# Computed substitutions in a three-helix binder for a DUF7674 domain protein

## The starting design and how it sits

The target is a DUF7674 domain-containing protein from Chryseobacterium; the sequence shown may be only one domain of it.

Target sequence: MEKELILNLFNRIPDFKTKFDLDDDDPLFIVFGGLGTYIEELHNSKYKIVKYNIKSATIKNDQDILNIIFNYLSEIFNNDDQEIHNLINVSVWEVIPTLKHGYVIAKDFMSDLMYSEFLKNYPYENHKNDWDNENYYSEEELRRIFEPDSADL

The binder is an 81-residue minibinder made of three helices.

Starting design: MSDEERKEEFLEFYMYEFEKHMEEIREIAEEKGLSEELEEILEEFNEEMEEVEEIENLREFRRELYEAFQELFPEIRKLLR

The predicted pose of the binder on its target:
Amino acid sequence: MEKELILNLFNRIPDFKTKFDLDDDDPLFIVFGGLGTYIEELHNSKYKIVKYNIKSATIKNDQDILNIIFNYLSEIFNNDDQEIHNLINVSVWEVIPTLKHGYVIAKDFMSDLMYSEFLKNYPYENHKNDWDNENYYSEEELRRIFEPDSADL
Amino acid sequence: MSDEERKEEFLEFYMYEFEKHMEEIREIAEEKGLSEELEEILEEFNEEMEEVEEIENLREFRRELYEAFQELFPEIRKLLR
């Protein structure tokens, strides 16, 4: 149920509701769009990015908040609801390839299973021109980002 | 996929989700006798959306698209609470 998902998210990130002027009765796509924007802000804070006319502020505990967000997404993504999956893809995951270090964020903060599914939906080769960061990944770093989990290789 | 095709996907998704919720919102406004006030809010939103649709940069487009909706729903909430 959308309301239960929203309330759970607000409980995990107490400041999120006020930061994005959200309400318990707002549509889920608006709430999830806020997560996408927050991930961008947290990414910019983590990598100390000052870009163009986009405000970039240091956010204390940015890595902790990123962990909370991606743990929440992993839990709801496991519910196998196609409508929820589409919302996450369009409202949240679509932001990630547009970030200078987006694939590193995905690698670092998604579970291995969720990262594998993310790459199926947003293959690096199809989205490499979305990046504002063409000089931030070496070929060696790209190979590391796409390296399979070490467990069974 | 081109930036223009990606913009169309974002716009179609957000408009689809928006229209699903607007059916109920218009019914509530009609019940409360606030349909004209709601349509005034929506007219301002549509004017803003015309400017957003002209944005060429994909990341800027996505951000401005979301912000338009983020500004709209508090106004609807205030009207209909």

Every structure described here, and every rise, fall or tie in score, is computed rather than measured.

In the model, helices 1 and 3 of the binder lie against the target, while helix 2 makes no listed contact. Helix 1 places F10 and F13 over target residues L87, V90 and E94, and Y14 against target F29. Around them, binder R6 pairs with target E94 and D130, and binder K20 with target E83. Some like charges also meet: binder D3, E9 and E17 lie near target D130, E94 and E83, and binder R59 near target K51.

Helix 3 covers the other side of the site. Binder Y66, F69 and F73 pack around target F29 and I30, and Y66 also hydrogen-bonds to the backbone of target I30 and G34. Binder Q70 reaches the backbone of target F20. Near the end of the helix, binder R77 forms salt bridges with D21 and D26 in an acidic target loop. Each design below is compared with the best one so far, called the reference.

## R to Q at position 77

This design scores below the reference, which stays as it is. In the reference, R77 on helix 3 bridges target D21 and D26 and packs on D23. Q77 keeps only a hydrogen bond to D26. The likely reason is charge: glutamine is polar but neutral, so it cannot form salt bridges with this acidic loop.

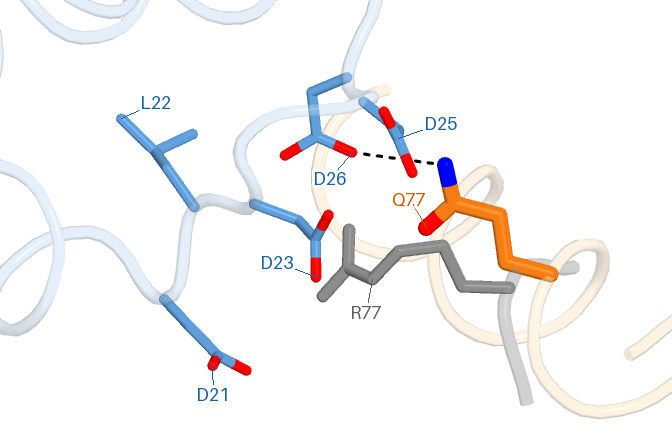
Substitution of R77 (gray) by Q (orange) on the binder, with target residues D21, L22, D23, D25 and D26 in blue. Only one of the repeated predictions is pictured each time, with dashes for its possible hydrogen bonds; the text follows the consensus of the predictions, so the two can differ.

## F to M at position 13 with E to D at position 17

Together, these two helix 1 substitutions score below the reference, and neither is kept. F13 packs on target L87 and V90; M13 gives up L87 but touches F29, N86 and V90. E17 packs on target F29 and L87 and sits near the like charge of E83. The shorter D17 packs on P27 and F29 instead and hydrogen-bonds to the backbone of L28 and F29. Elsewhere, binder H21 loses its packing on target F29. With contacts both gained and lost, the model does not explain the drop, nor does it show which substitution causes it.

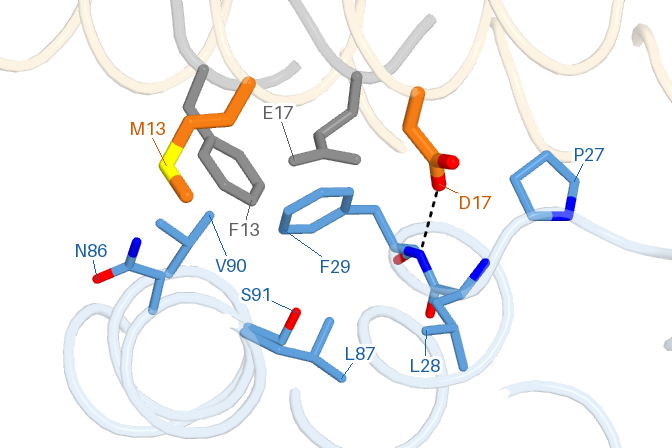
Binder substitutions F13M and E17D beside target residues P27, L28, F29, N86, L87, V90 and S91.

## F to I at position 13 with R to K at position 59

This pair scores above the reference, so I13 and K59 are carried forward. On helix 1, I13 replaces the packing of F13 on target L87 and V90 with packing on N86 and V90. On helix 3, R59 pairs with target D132, while K59 pairs with E40; both hydrogen-bond to the backbone of T98 and lie near the like charge of K51. Binder Y14 and H21 also gain hydrogen bonds, to target S91 and E2. A smaller, still greasy side chain may suit the surface around V90, but the two substitutions arrive together and the gain cannot be assigned to either.

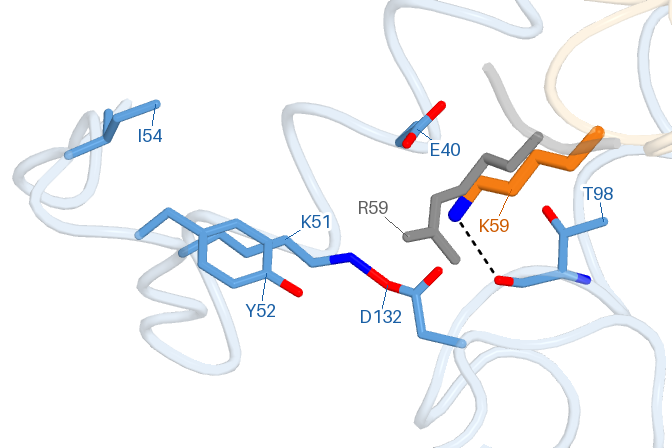
Binder substitution R59K beside target residues E40, K51, Y52, I54, T98 and D132.

## F to I at position 10 with F to L at position 18

This design scores level with the reference, and the substitutions are not carried forward. F10 on helix 1 packs on target V90 and E94, and I10 does the same. Position 18 is at the margin of the interface, where both F18 and L18 come only lightly near target F29. Hydrogen bonds from binder Y14 to S91 and from H21 to E2 disappear, with no clear cost in the score. The tie is plausible because each substitution exchanges one nonpolar side chain for another.

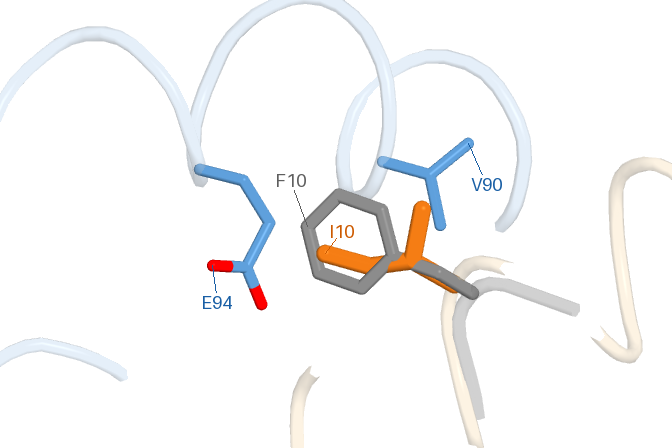
Binder substitution F10I beside target residues V90 and E94.

## E to V at position 17

This single substitution scores below the reference, which keeps E17. The glutamate sits near two target acids, E2 and E83, and packs on F29, E83 and L87. V17 removes the like charge but also loses contact with L87, and binder H21 no longer hydrogen-bonds to target E2. Relieving the repulsion is evidently not enough here. A hydrocarbon side chain may simply be a poor match for a spot bordered by two charged residues.

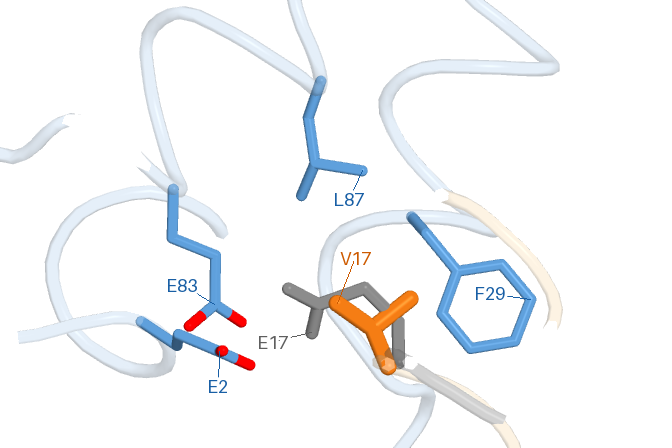
Binder substitution E17V beside target residues E2, F29, E83 and L87.

## R to M at position 77 with R to L at position 81

These substitutions score far below the reference and are dropped. R77 forms a salt bridge with target D26 and packs on D23, while R81, at the end of the binder, forms a salt bridge with D23. Neither M77 nor L81 keeps a steady contact with the target. The large drop fits the loss of two positive charges facing a cluster of aspartates, although the pair does not show how much each arginine contributes.

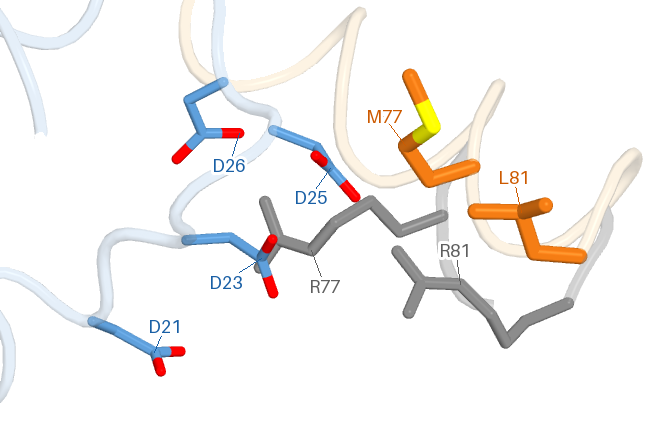
Binder substitutions R77M and R81L beside target residues D21, D23, D25 and D26.

## F to E at position 10 with F to M at position 18

This pair scores below the reference, so F10 and F18 remain. E10 still packs on target V90 and E94, but now brings a negative charge close to that of E94. M18, like F18, only grazes target F29. Binder Y66 also loses its packing on target I30, while H21 and K59 gain contacts with F29 and W131. Repulsion between E10 and E94 is a reasonable explanation, though the change at position 18 is not separated from it.

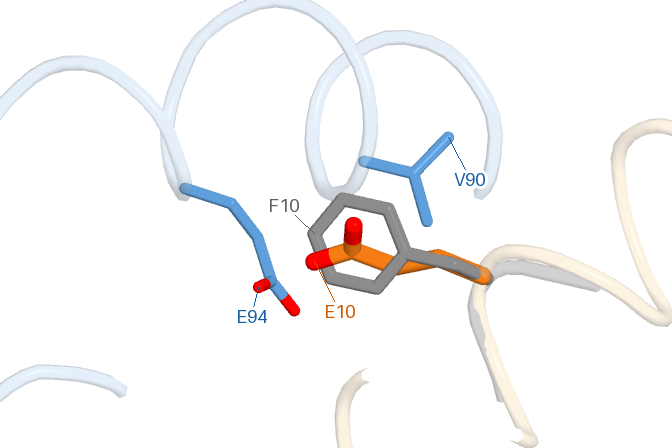
Binder substitution F10E beside target residues V90 and E94.

## F to L at position 73 with R to I at position 77

This design scores far below the reference, which is unchanged. In the reference, F73 packs on target P27, F29 and I30, and R77 reaches D23 and D26. With L73 and I77, the model no longer places either residue reliably, so no new contacts can be described. The pair removes an aromatic ring and a positive charge from the same end of helix 3, and either loss, or both, may be responsible.

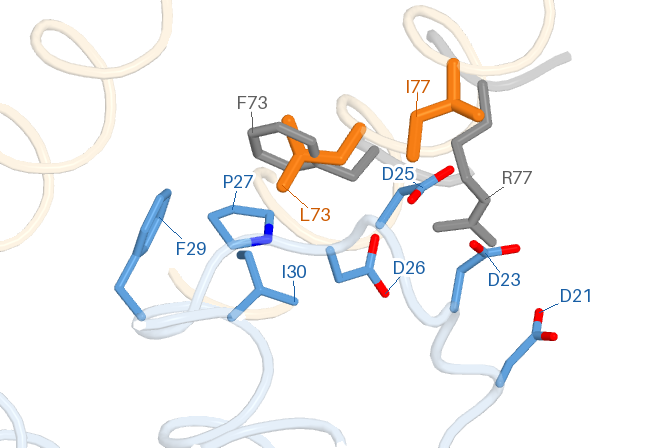
Binder substitutions F73L and R77I beside target residues D21, D23, D25, D26, P27, F29 and I30.

## R to D at position 62 with R to I at position 77

Here too the score falls far below the reference, and both arginines stay. R62 on helix 3 packs on target E94 and V95; D62 instead hydrogen-bonds to H127. I77 packs on target I30, having lost the salt bridge to D26. The whole binder also shifts in its predicted pose, and R6 loses its salt bridge with target E94. Swapping two positive charges for one negative and one neutral side chain is a poor match for an acidic surface, but the shift prevents a residue-by-residue account.

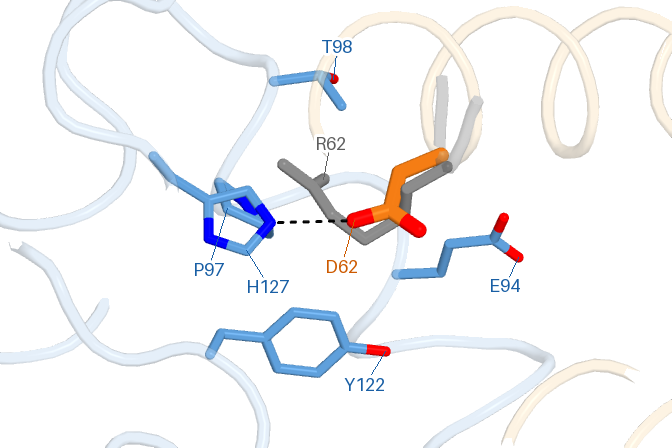
Binder substitution R62D beside target residues E94, P97, T98, Y122 and H127, with the old binder laid onto the new pose.

## E to Q at position 17 with K to R at position 20

This design scores level with the reference, and neither substitution is adopted. Q17 removes the like charge near target E2 and E83, but keeps only the packing on F29. R20 forms salt bridges with both E2 and E83, where K20 pairs with E83 alone. Binder R6 loses its hydrogen bond to target H127. The tie is consistent with position 17 staying polar and position 20 staying positive.

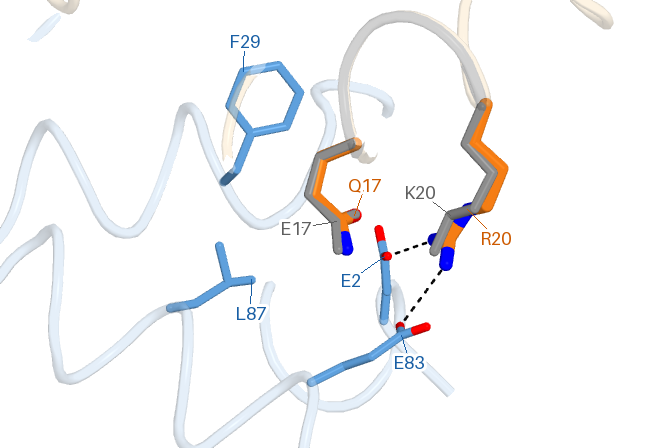
Binder substitutions E17Q and K20R beside target residues E2, F29, E83 and L87.

## M to K at position 1 with P to V at position 74

This pair scores far above the reference, and K1 and V74 are carried forward. The contacts do not explain the gain. Position 1 has no steady contact with the target before or after, and position 74 only brushes target D21 in both cases. Two contacts are even lost, the hydrogen bond from binder Y14 to S91 and the packing of F69 on I30. One possible reason lies within the binder: proline fits poorly inside a helix, and valine may let helix 3 hold its shape better. The pair does not isolate that effect.

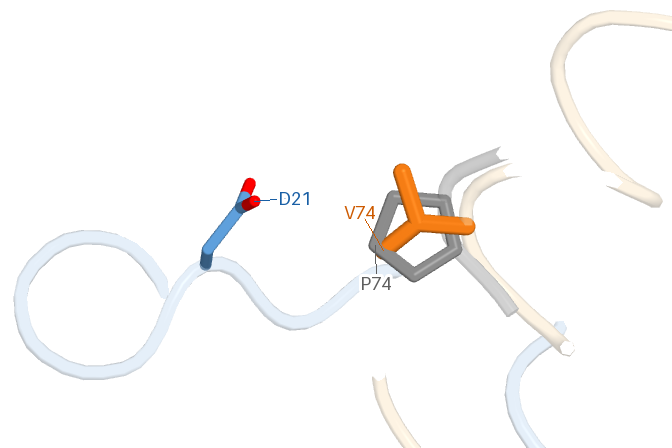
Binder substitution P74V beside target residue D21.

## E to Y at position 17 with R to Y at position 62

Together these score below the reference, and E17 and R62 are retained. Y17 still packs on target F29, E83 and L87, without the like charge. R62 forms a salt bridge with target E94, whereas Y62 packs on E94 and hydrogen-bonds to it. Binder K20 also loses its salt bridge with target E2, and I13 its packing on N86. Losing the positive charge beside E94 may contribute, but the effects of the two tyrosines cannot be separated.

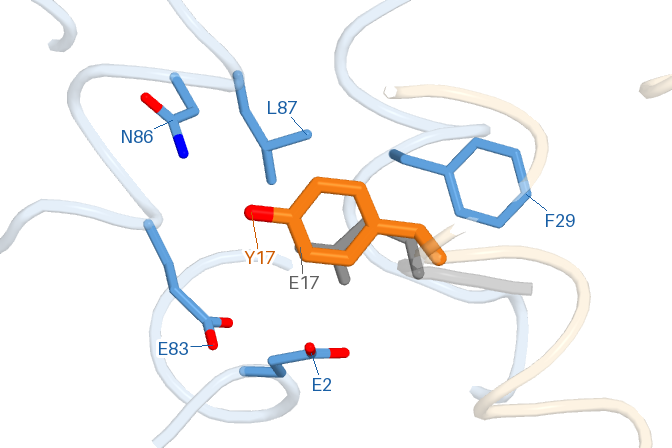
Binder substitution E17Y beside target residues E2, F29, E83, N86 and L87.

## Q to H at position 70

This single substitution scores above the reference, and H70 is carried forward. Q70 on helix 3 hydrogen-bonds to the backbone of target D21. H70 hydrogen-bonds to the backbone of both F20 and D21, and no other listed contact changes. The additional hydrogen bond is a likely source of the gain, which here belongs to one substitution alone.

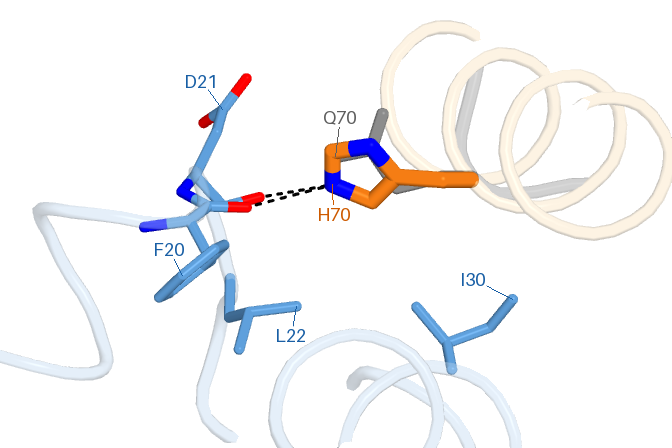
Binder substitution Q70H beside target residues F20, D21, L22 and I30.

## R to K at position 6 with H to V at position 70

This design scores far below the reference, so R6 and H70 stay. R6 on helix 1 forms salt bridges with target E94 and D130; K6 keeps the one with D130 and hydrogen-bonds to H127. V70 loses both backbone hydrogen bonds and only skims F20 and I30. Since K6 preserves the positive charge, the loss of polar contact at position 70 looks the more likely cause, although the pair leaves this unproven.

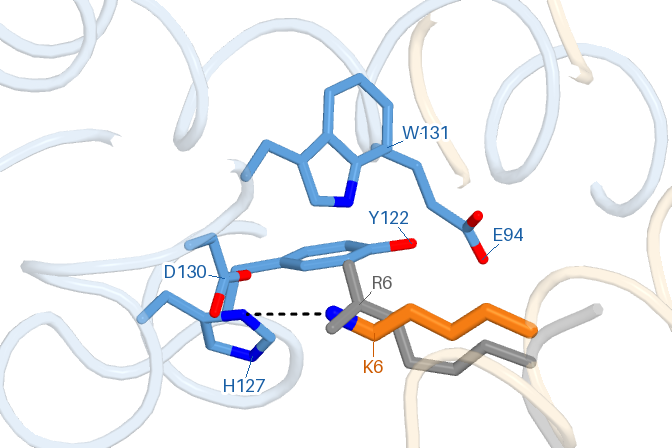
Binder substitution R6K beside target residues E94, Y122, H127, D130 and W131.

## K to R at position 59

Returning arginine to this position scores level with the reference, which keeps K59. K59 packs on target T98 and lies near the like charge of K51. R59 does the same, and adds a salt bridge with E40 and packing on W131. The extra contacts bring no predicted benefit, perhaps because both side chains carry the same positive charge near the same residues.

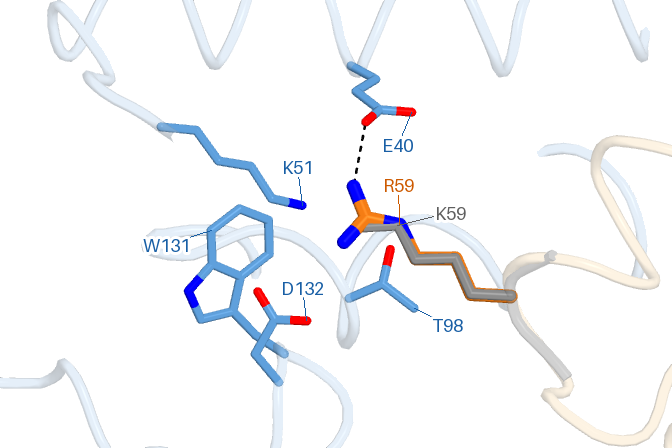
Binder substitution K59R beside target residues E40, K51, T98, W131 and D132.

## E to K at position 53 with L to V at position 58

This design scores level with the reference, and neither substitution is kept. Position 53, on helix 2, has no steady contact with the target as E or as K. L58 only just meets target E94, and V58 only just meets W131. Binder R77 loses a hydrogen bond to the backbone of target D21. A tie is unsurprising for two positions that contribute so little to the interface.

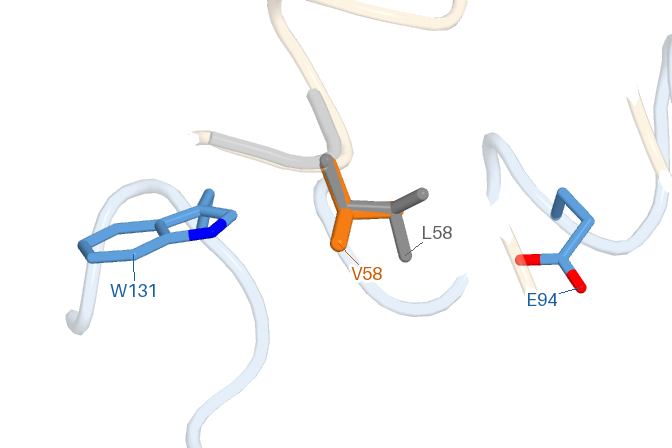
Binder substitution L58V beside target residues E94 and W131.

## The best design

The best design overall is the reference carrying K1, I13, K59, H70 and V74. It scores far above the starting design, and its interface is predicted with confidence.

Final design: KSDEERKEEFLEIYMYEFEKHMEEIREIAEEKGLSEELEEILEEFNEEMEEVEEIENLKEFRRELYEAFHELFVEIRKLLR

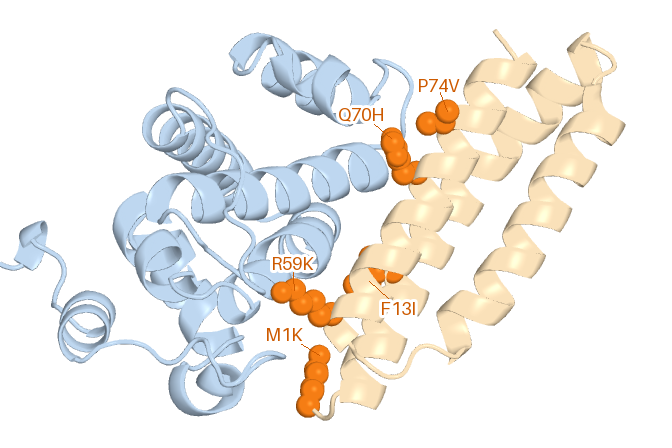
The whole final complex, with the target in pale blue, the binder in pale orange, and the side chains that differ from the starting design as orange spheres.

## What this target wants from a binder

The predictions favor positive charge where the target is acidic. The clearest case is position 77, facing D21, D23 and D26: glutamine alone lowers the score, and methionine or isoleucine appears only in designs that fall far below. Position 62, near E94, also favors arginine, since both designs that replace it score lower, though always with a second substitution. At position 20, lysine and arginine both appear acceptable. Position 59 takes either as well.

Around V90, the binder needs nonpolar side chains. Position 10 tolerates phenylalanine or isoleucine, while the design with glutamate there, next to E94, scores lower. At position 13, isoleucine belongs to a design that improves and methionine to one that declines, each with a partner.

The F29 and I30 patch is covered by binder Y66, F69 and F73. Only F73 is tested, and its replacement by leucine coincides with a large drop shared with the loss of R77. Keeping these aromatics is the cautious choice.

Position 70 favors a side chain that hydrogen-bonds to the backbone of F20 and D21: histidine improves on glutamine, and valine appears in a design that falls far below. At position 17, glutamate is worth keeping despite its acidic neighbors, since valine alone lowers the score and no replacement raises it.

Finally, contacts are not everything. The large gain with K1 and V74 comes with almost no change at the interface, so a proline within a binder helix deserves a second look. What to avoid, according to these predictions, is removing positive charge near the aspartate loop, placing negative charge beside E94, and putting a purely greasy side chain at position 70.